The target is a Toprim domain-containing protein from Archaea, and the sequence used here may be a single domain of it. Its binding site is a mostly helical surface that mixes hydrophobic, polar and charged side chains.

Target sequence: MIDAYIEKNLKVPVIVEGAKDSEALRELGFKGKIIVFNSGLSVVAFCEELSYRESRLIILVDFDRTGSILRKRLSSLLSASIQEVDTDLWEYIRGHFPIRTVEELPSIIGLVGKEVQGNHGTRKAPRNKVK

The starting design is a 76-residue minibinder: NNIITKMVMAFELPADVDIDLSLPGADIKTEEIDGLRIILVATTSEAIARELVRRYKEGAEEAGVPAEIMFRRIRQ

The two are predicted to dock like this:
């Protein structure tokens, strides 16, 4: 799943909530455009700005309750003017990993890889909400 | 003339704020997300689009909430 989105990101921007989430995606091999949610704008203003620049978007905001609400707001507001708003990776990650933020992904993915090659337990996600 | 301009609008409100944004000639979809209401409107009528923006701004002011609108013109 994640490898497919690394490929997709070459052409489709990913929206994240913070700069550390962007850094985490770079660490995982995402090389395309990453857009950090601008908390200096309202959600509506942010969506309007995106609608002038983008035709396809991947949403990877936080995975907690506030992030779930933000994902739904972004998807709904953008659906009228954006050709594709992709939330499938967000749903996949939330369903398979006990993390709160994208920032935590490299640690969890590394632990799963090390479990295949050696014994290294998966940790719970300890992250506070960023907004 | 074969150019048709579609106006698309999105309005976000607290779910307990009651603003009538329905008009004949506009396609309207509504979604509620945890205490918020999102209203998506599409029309090819500039007059309908202007009236809906006016109603939203007036109703938001009366309710004491910010009036922020996502508005796009899309040529087809």
């Amino acid at each position: 799943m994640i490898d497919a989105y690394i490929e997709k990101n070459l052409k489709v921007p990913v929206i994240v909530e913070g700069a550390k989430d962007s850094e985490a995606l770079r660490e995982l091999g995402f090389k395309g455009k990453i857009i950090v949610f601008n908390s200096g704008l309202s959600v509506v203003a942010f969506c309007e700005e995106l609608s002038y620049r983008e035709s396809r978007l991947i949403i990877l905001v936080d995975f907690d309750r506030t992030g779930s609400i933000l994902r739904k707001r972004l998807s709904s507001l953008l659906s009228a003017s954006i050709q594709e708003v992709d939330t499938d990776l967000w749903e996949y990650i939330r369903g398979h990993f006990p993390i709160r933020t994208v920032e935590e992904l490299p640690s969890i993915i590394g632990l799963v890889g090390k479990e295949v090659q050696g014994n290294h337990g998966t940790r719970k996600a300890p992250r506070n909400k960023v907004k | 003339n074969n150019i048709i301009t579609k106006m698309v609008m999105a309005f976000e409100l607290p779910a307990d704020v009651d603003i009538d944004l329905s008009l004949p000639g506009a396609d309207i979809k509504t979604e509620e997300i945890d205490g918020l209401r999102i209203i998506l409107v599409a029309t090819t009528s500039e007059a309908i689009a202007r009236e809906l923006v006016r109603r939203y701004k007036e109703g938001a002011e009366e309710a004491g909430v910010p009036a922020e609108i996502m508005f796009r013109r899309i040529r087809q």

The binder presents four strands to this site. Its first three strands meet target residues including V44, K72, R73, S76, L77 and A80, while its fourth lies against C47, E48, S51, Y52, L77, L78 and S81. Every structure and every change in binding described here comes from computation, and none has been confirmed by measurement. Each variant is built on the running best and compared with it.

The first variant combines A10V on the binder's first strand with F71Y on its fourth. Its predicted engagement with the target fades sharply. Before the change, A10 only grazes target L77, and F71 makes backbone hydrogen bonds to target E48 and Y52. The variant has no reliable modelled pose. Valine adds a branch and tyrosine a hydroxyl, but their effects cannot be separated, and the starting design stays.

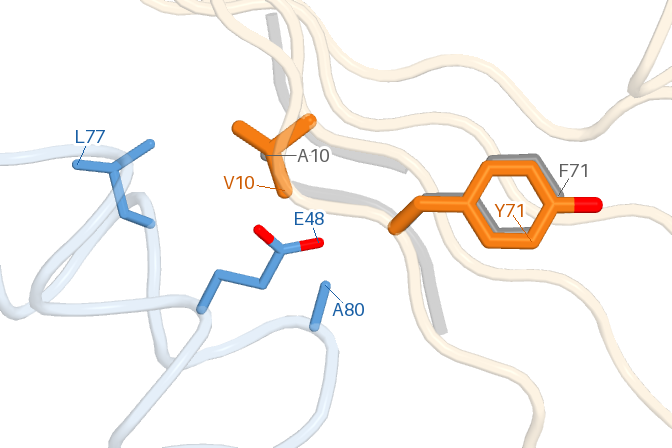
Binder replacements F71Y and A10V near target E48, L77 and A80, with old side chains in gray, new ones in orange and target residues in blue. In every panel, a dashed line is a polar contact in that particular model; the discussion ignores those that don't recur across predictions.

Following I33V on the second strand and L40M on the third, predicted binding is enhanced. Binder I33 rests against target K72 and R73, and the smaller valine keeps both while adding I69. Binder L40 only brushes target S76 and S79, whereas the flexible methionine settles against S76. Elsewhere, binder A10 gains target L77 and binder I38 gains target R73, while the F71 bond to target E48 and the I74 contact with target S81 disappear. The sheet may be seated a little differently, though neither replacement can be credited alone. Both are carried forward.

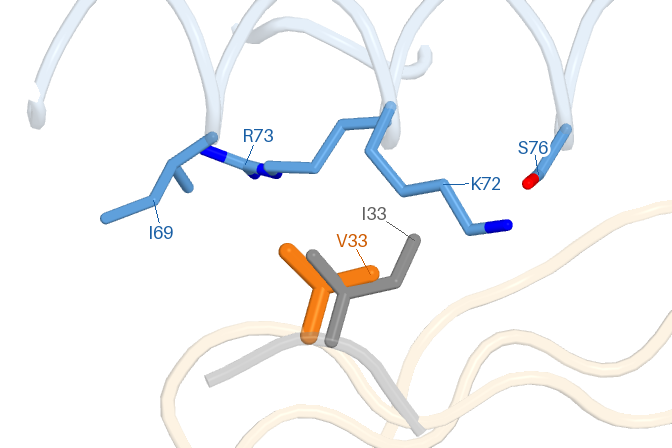
Binder I33V with target I69, K72, R73 and S76.

Carrying R72W, the binder is predicted to be greatly impaired relative to the running best. Binder R72, on the fourth strand, hydrogen bonds to the backbone of target S51 and lies against S51 and Y52. With tryptophan, no convincing pose emerges. A rigid, bulky ring probably cannot reproduce the reach of a long chain ending in a hydrogen bond donor, and the replacement is dropped.

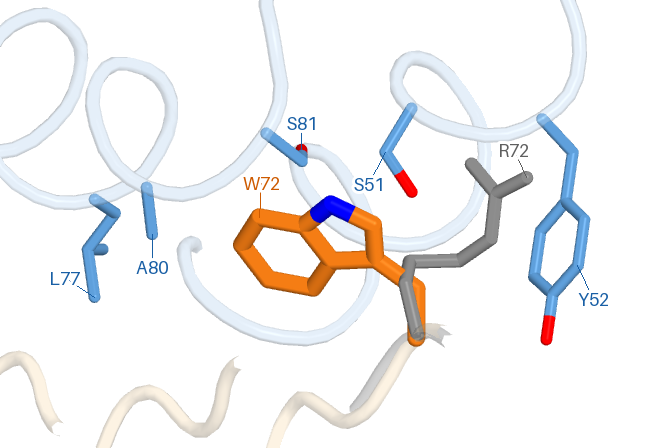
Binder R72W overlaid on the earlier pose, near target S51, Y52 and S81.

The model says that M70Q with R72N severely weakens the interface. Binder M70, also on the fourth strand, normally nestles among target C47, E48 and L78. In the variant the binder adopts another pose, with Q70 against target P98 and N72 only skimming target G95 through P98. Making one side chain more polar and shortening the other may remove two supports of the original arrangement at once. Neither is kept.

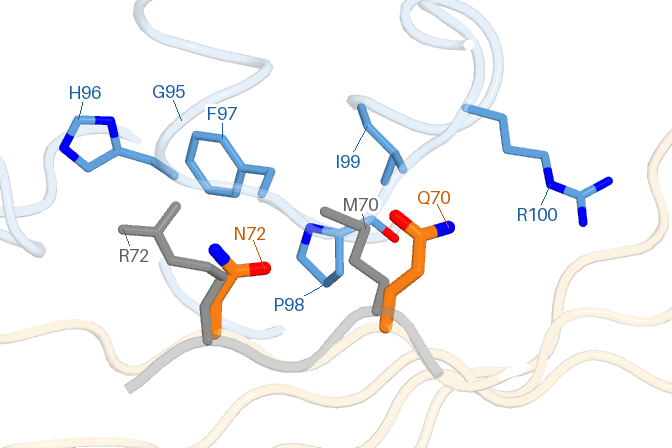
Binder M70Q and R72N near target G95, H96, F97 and P98, with the old binder overlaid on the variant's pose.

Within the binder, M40S leaves the predicted affinity about where it was. The methionine leans on target S76, while serine makes only glancing contact with S76 and A80. Losing most of the side chain at so little cost suggests that this contact contributes modestly. With no clear gain, the running best retains M40.

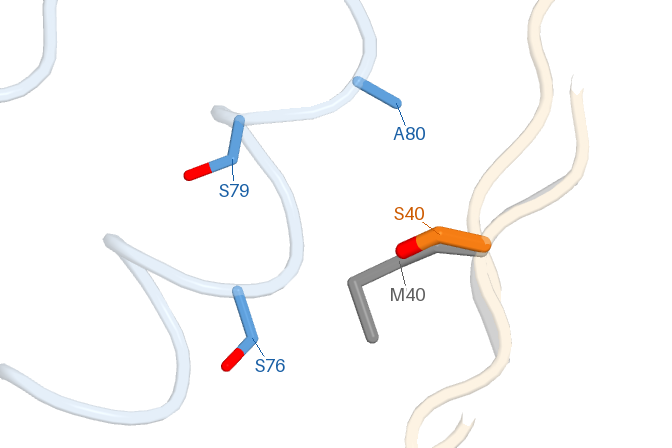
Binder M40S with target S76, S79 and A80.

The V33D variant is expected to bind far less strongly than the running best. Binder V33 sits against target I69, K72 and R73, and the aspartate version yields no dependable pose. An acid might look attractive beside two basic residues, but lysine and arginine also have long hydrocarbon stems. Valine probably uses those stems and I69 as a nonpolar surface, where a short charged group would be costly to bury. Valine stays.

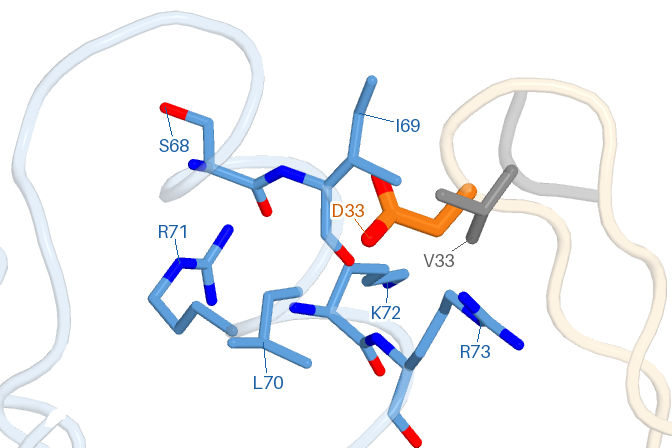
Binder V33D overlaid on the earlier pose, near target I69, K72 and R73.

When V33D is paired with M40K, predicted engagement again falls steeply. The replacements put charges where the binder had nonpolar contacts, with target I69, K72 and R73 at position 33 and with target S76 at position 40. No trustworthy pose is found, and the pair is discarded. Since V33D alone does as much, we learn only that the lysine does not rescue it.

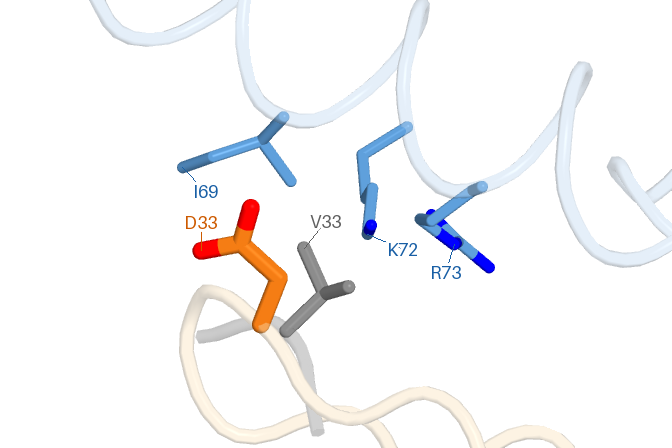
Binder V33D overlaid on the earlier pose, beside target I69, K72 and R73.

Following A10L and R72K, modelled binding is greatly reduced. Binder A10 had been touching target L77, and binder R72 bonding to the backbone of target S51. The binder now docks differently, with L10 against target P98 and R100, and its K72 bonding to the backbone of target G95 beside F97 and P98. Lysine preserves arginine's charge, whereas leucine is much larger than alanine, so crowding at position 10 is a plausible cause, though this pair cannot establish it. The running best is unchanged.

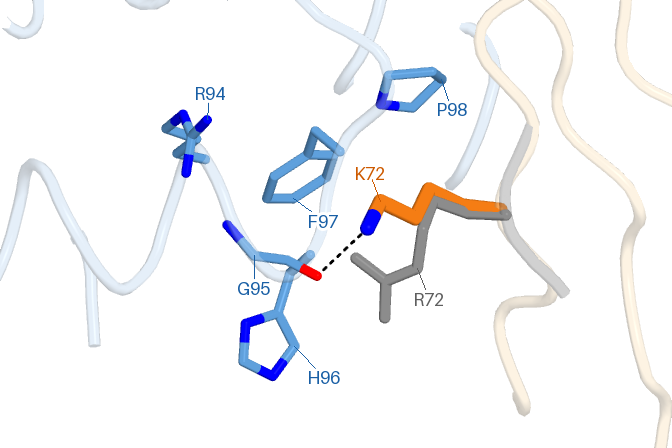
Binder R72K near target G95, F97 and P98, with the old binder overlaid on the variant's pose.

With E12P, the binder is heavily impaired in predicted binding. Binder E12, on the first strand, does two jobs: it lies against target V44 and L77, and its carboxylate forms a salt bridge with target R73. The proline variant has no credible pose. Proline cannot supply that charge, and it also lacks the backbone NH that strands use to pair, so both the interface and the sheet may suffer. Glutamate is retained.

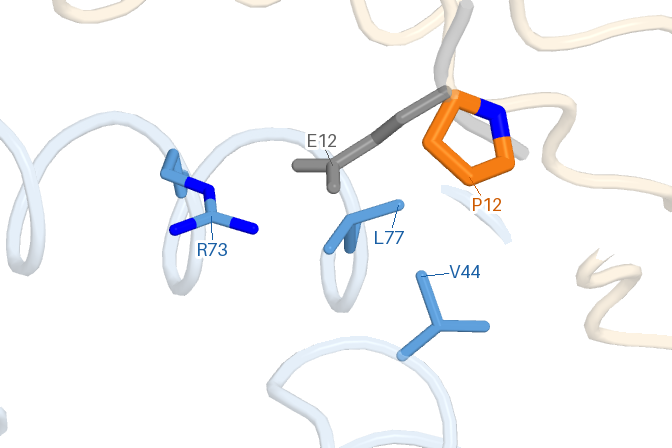
Binder E12P overlaid on the earlier pose, near target V44, R73 and L77.

According to the model, A10Q with E12T weakens the interface drastically. Glutamine brings a longer, polar group to where alanine meets target L77. Threonine is shorter than glutamate and uncharged, so it cannot form the salt bridge to target R73. The binder finds no well-defined placement, and either change could be responsible. Both are set aside.

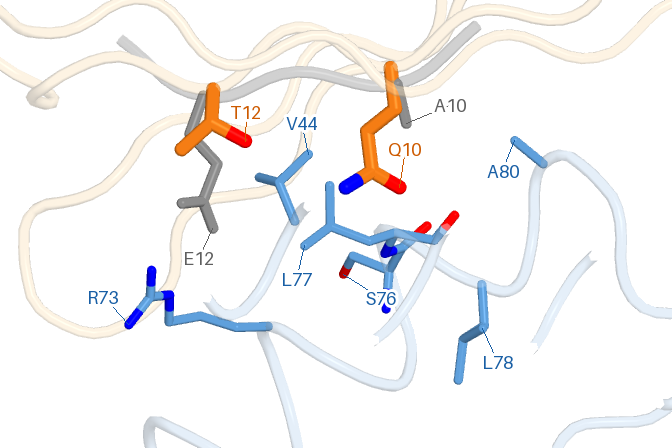
Binder E12T and A10Q overlaid on the earlier pose, near target V44, R73 and L77.

Together, L36V and R72G greatly decrease the computed affinity. Binder L36, on the third strand, rests on target R73, and valine shortens its reach. Glycine removes the entire side chain that met target S51 and Y52, and tends to destabilize strands as well. No reliable pose remains to show which loss matters more, and neither replacement goes forward.

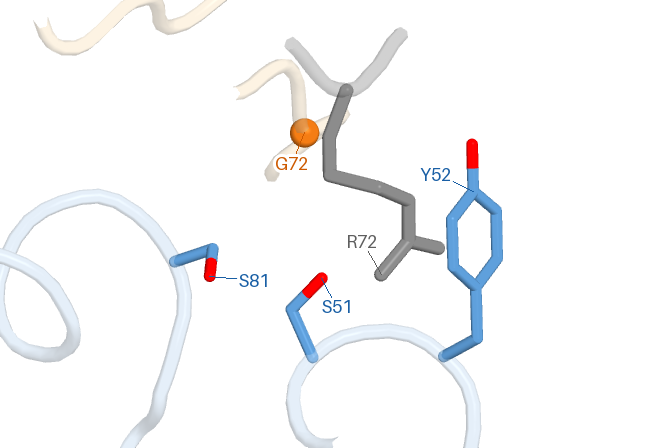
Binder R72G overlaid on the earlier pose, near target S51, Y52 and S81.

The variant with M40F and F71M is predicted to bind much less strongly than the running best. Binder M40 contacts target S76, while F71 by now only grazes target E48 and Y52. The variant's placement is uncertain, and those light contacts do not explain so large a loss. A ring may be too bulky at position 40, or F71 may support the binder's own fold. The pair is not kept.

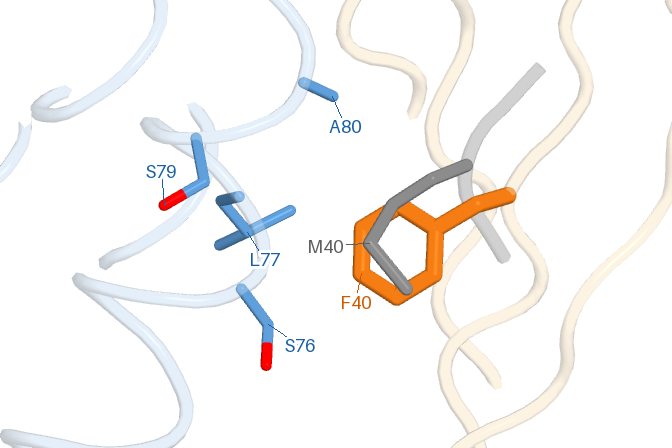
Binder M40F with target S76, L77, S79 and A80.

The V8A variant's engagement with the target likely intensifies. Binder V8, on the first strand, contacts target A80 and S81, and alanine keeps only S81. In exchange, binder M40 gains target A80, and binder R72 and I74 both gain target S81. Trimming the valine appears to let neighbouring strands settle closer to the helix, so a side chain that touches the target can still be in the way. This variant becomes the running best.

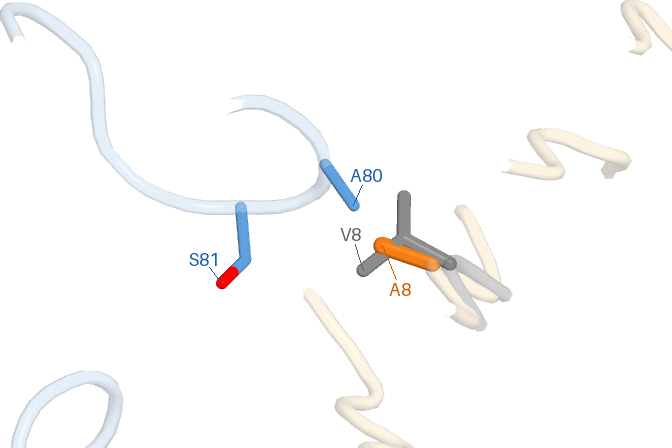
Binder V8A with target A80 and S81.

Following V41A and R72K, computed binding is enhanced. Binder position 41, on the third strand, has no consistent target contact as either valine or alanine. The binder's new K72 keeps arginine's hydrogen bond to the backbone of target S51 and its contact with S81, but no longer rests against S51 and Y52. These contacts do not explain the gain, which could come from either replacement. Lysine is evidently acceptable here, which points toward A10L as the problem in the earlier pairing, although the background has changed. V41A and R72K are both carried forward.

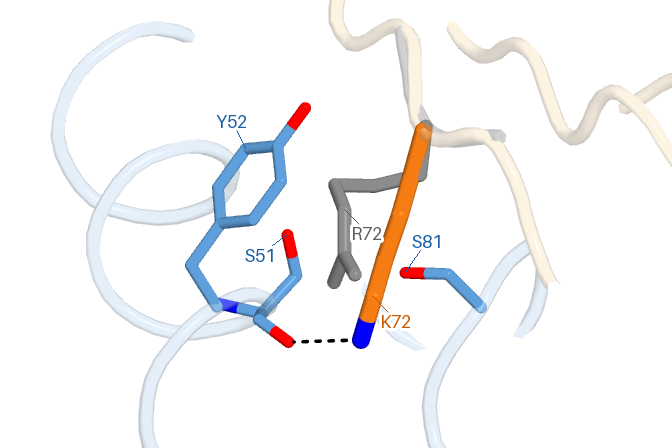
Binder R72K with target S51, Y52 and S81.

Carrying I38D, the binder is expected to be far poorer at binding than the running best. Binder I38, on the third strand, lies against target R73, S76 and L77. With aspartate, the model cannot place the binder with confidence. As at position 33, a nearby arginine seems not to compensate for putting a short acid into a largely nonpolar contact. Isoleucine stays.

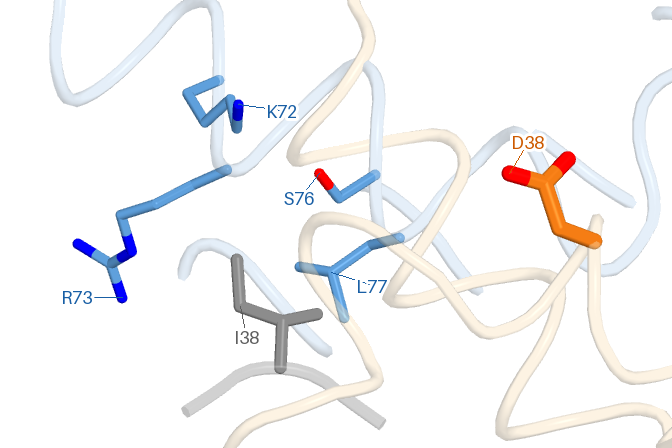
Binder I38D overlaid on the earlier pose, near target R73, S76 and L77.

The model indicates that A8V with E12L badly weakens the interface. Binder A8 now only brushes target A80 and S81, while E12 still meets target V44 and L77 and pairs with R73. The variant gives no dependable pose. Earlier designs docked with V8, so E12L is the likelier main cause: leucine could offer nonpolar contact, but no salt bridge. Neither replacement is adopted.

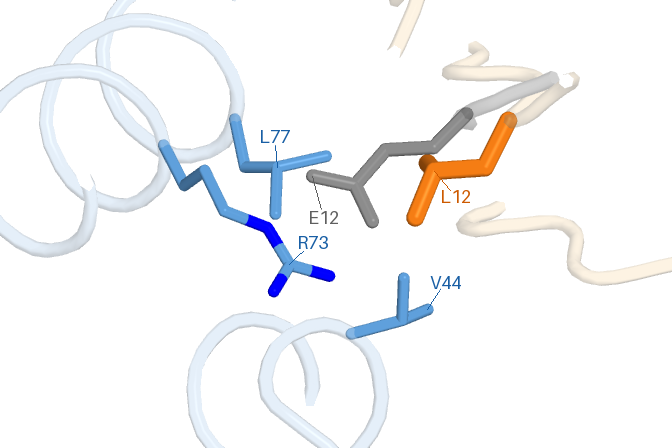
Binder E12L with target V44, R73 and L77.

The V33W change sharply lowers the predicted affinity. In the running best, binder V33 sits against target I69 and K72, and with tryptophan no convincing pose is obtained. Isoleucine and valine are both accommodated here while aspartate and tryptophan are not, which suggests that the position needs a side chain both nonpolar and compact. Valine is kept.

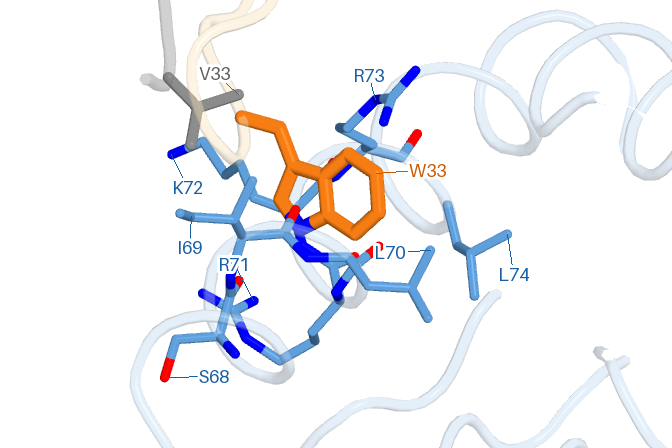
Binder V33W overlaid on the earlier pose, near target I69, K72 and R73.

With E12K and M40Q, the variant is modelled to bind far less strongly than the running best. Lysine reverses the charge that faced target R73, and glutamine puts a polar group where methionine met target S76 and A80. No reliable pose results. Position 40 tolerated serine earlier, so repulsion at position 12 is the more plausible cause, though it is not isolated. The pair is dropped.

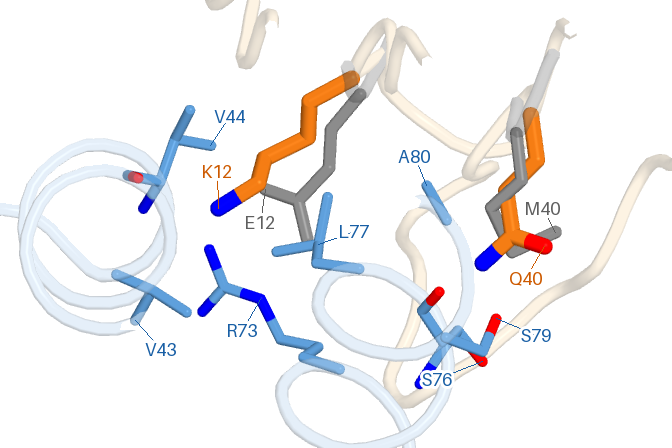
Binder E12K and M40Q overlaid on the earlier pose, near target V44, R73, S76, L77 and A80.

The best design overall carries V8A, I33V, L40M, V41A and R72K. It is predicted to bind far better than the starting design, and its interface is modelled with confidence.

Final sequence: NNIITKMAMAFELPADVDIDLSLPGADIKTEEVDGLRIIMAATTSEAIARELVRRYKEGAEEAGVPAEIMFKRIRQ

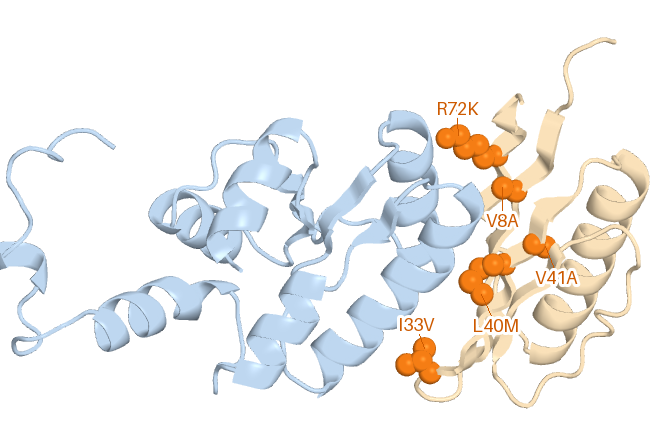
The whole final complex, with the target in pale blue, the binder in pale orange and side chains that differ from the start as orange spheres.

Against this target, the predictions favor a sheet with a closely fitting nonpolar face. Binder V33, L36 and I38 cover target I69, K72, R73, S76 and L77, while binder M70 meets target C47, E48, L77 and L78. Compact hydrophobic side chains suit positions 33 and 38. Alanine is favored at position 8, and also appears to suit position 10, although larger residues there were tried only alongside other replacements. Position 40 accepts methionine or serine.

The favored polar contacts come from long side chains. Binder E12 pairs with target R73, and every variant that replaces it fares far worse in the predictions. Binder position 72 suits lysine or arginine, either of which can donate a hydrogen bond to the backbone of target S51. In the final model, binder E31 also forms a salt bridge with target K72, binder E68 hydrogen bonds to target S42, and binder F71 makes a backbone hydrogen bond with target Y52, though these contributions were not tested singly. The predictions argue against aspartate at binder positions 33 and 38 despite the basic residues nearby, against tryptophan at 33 or 72, and against giving up the glutamate at 12.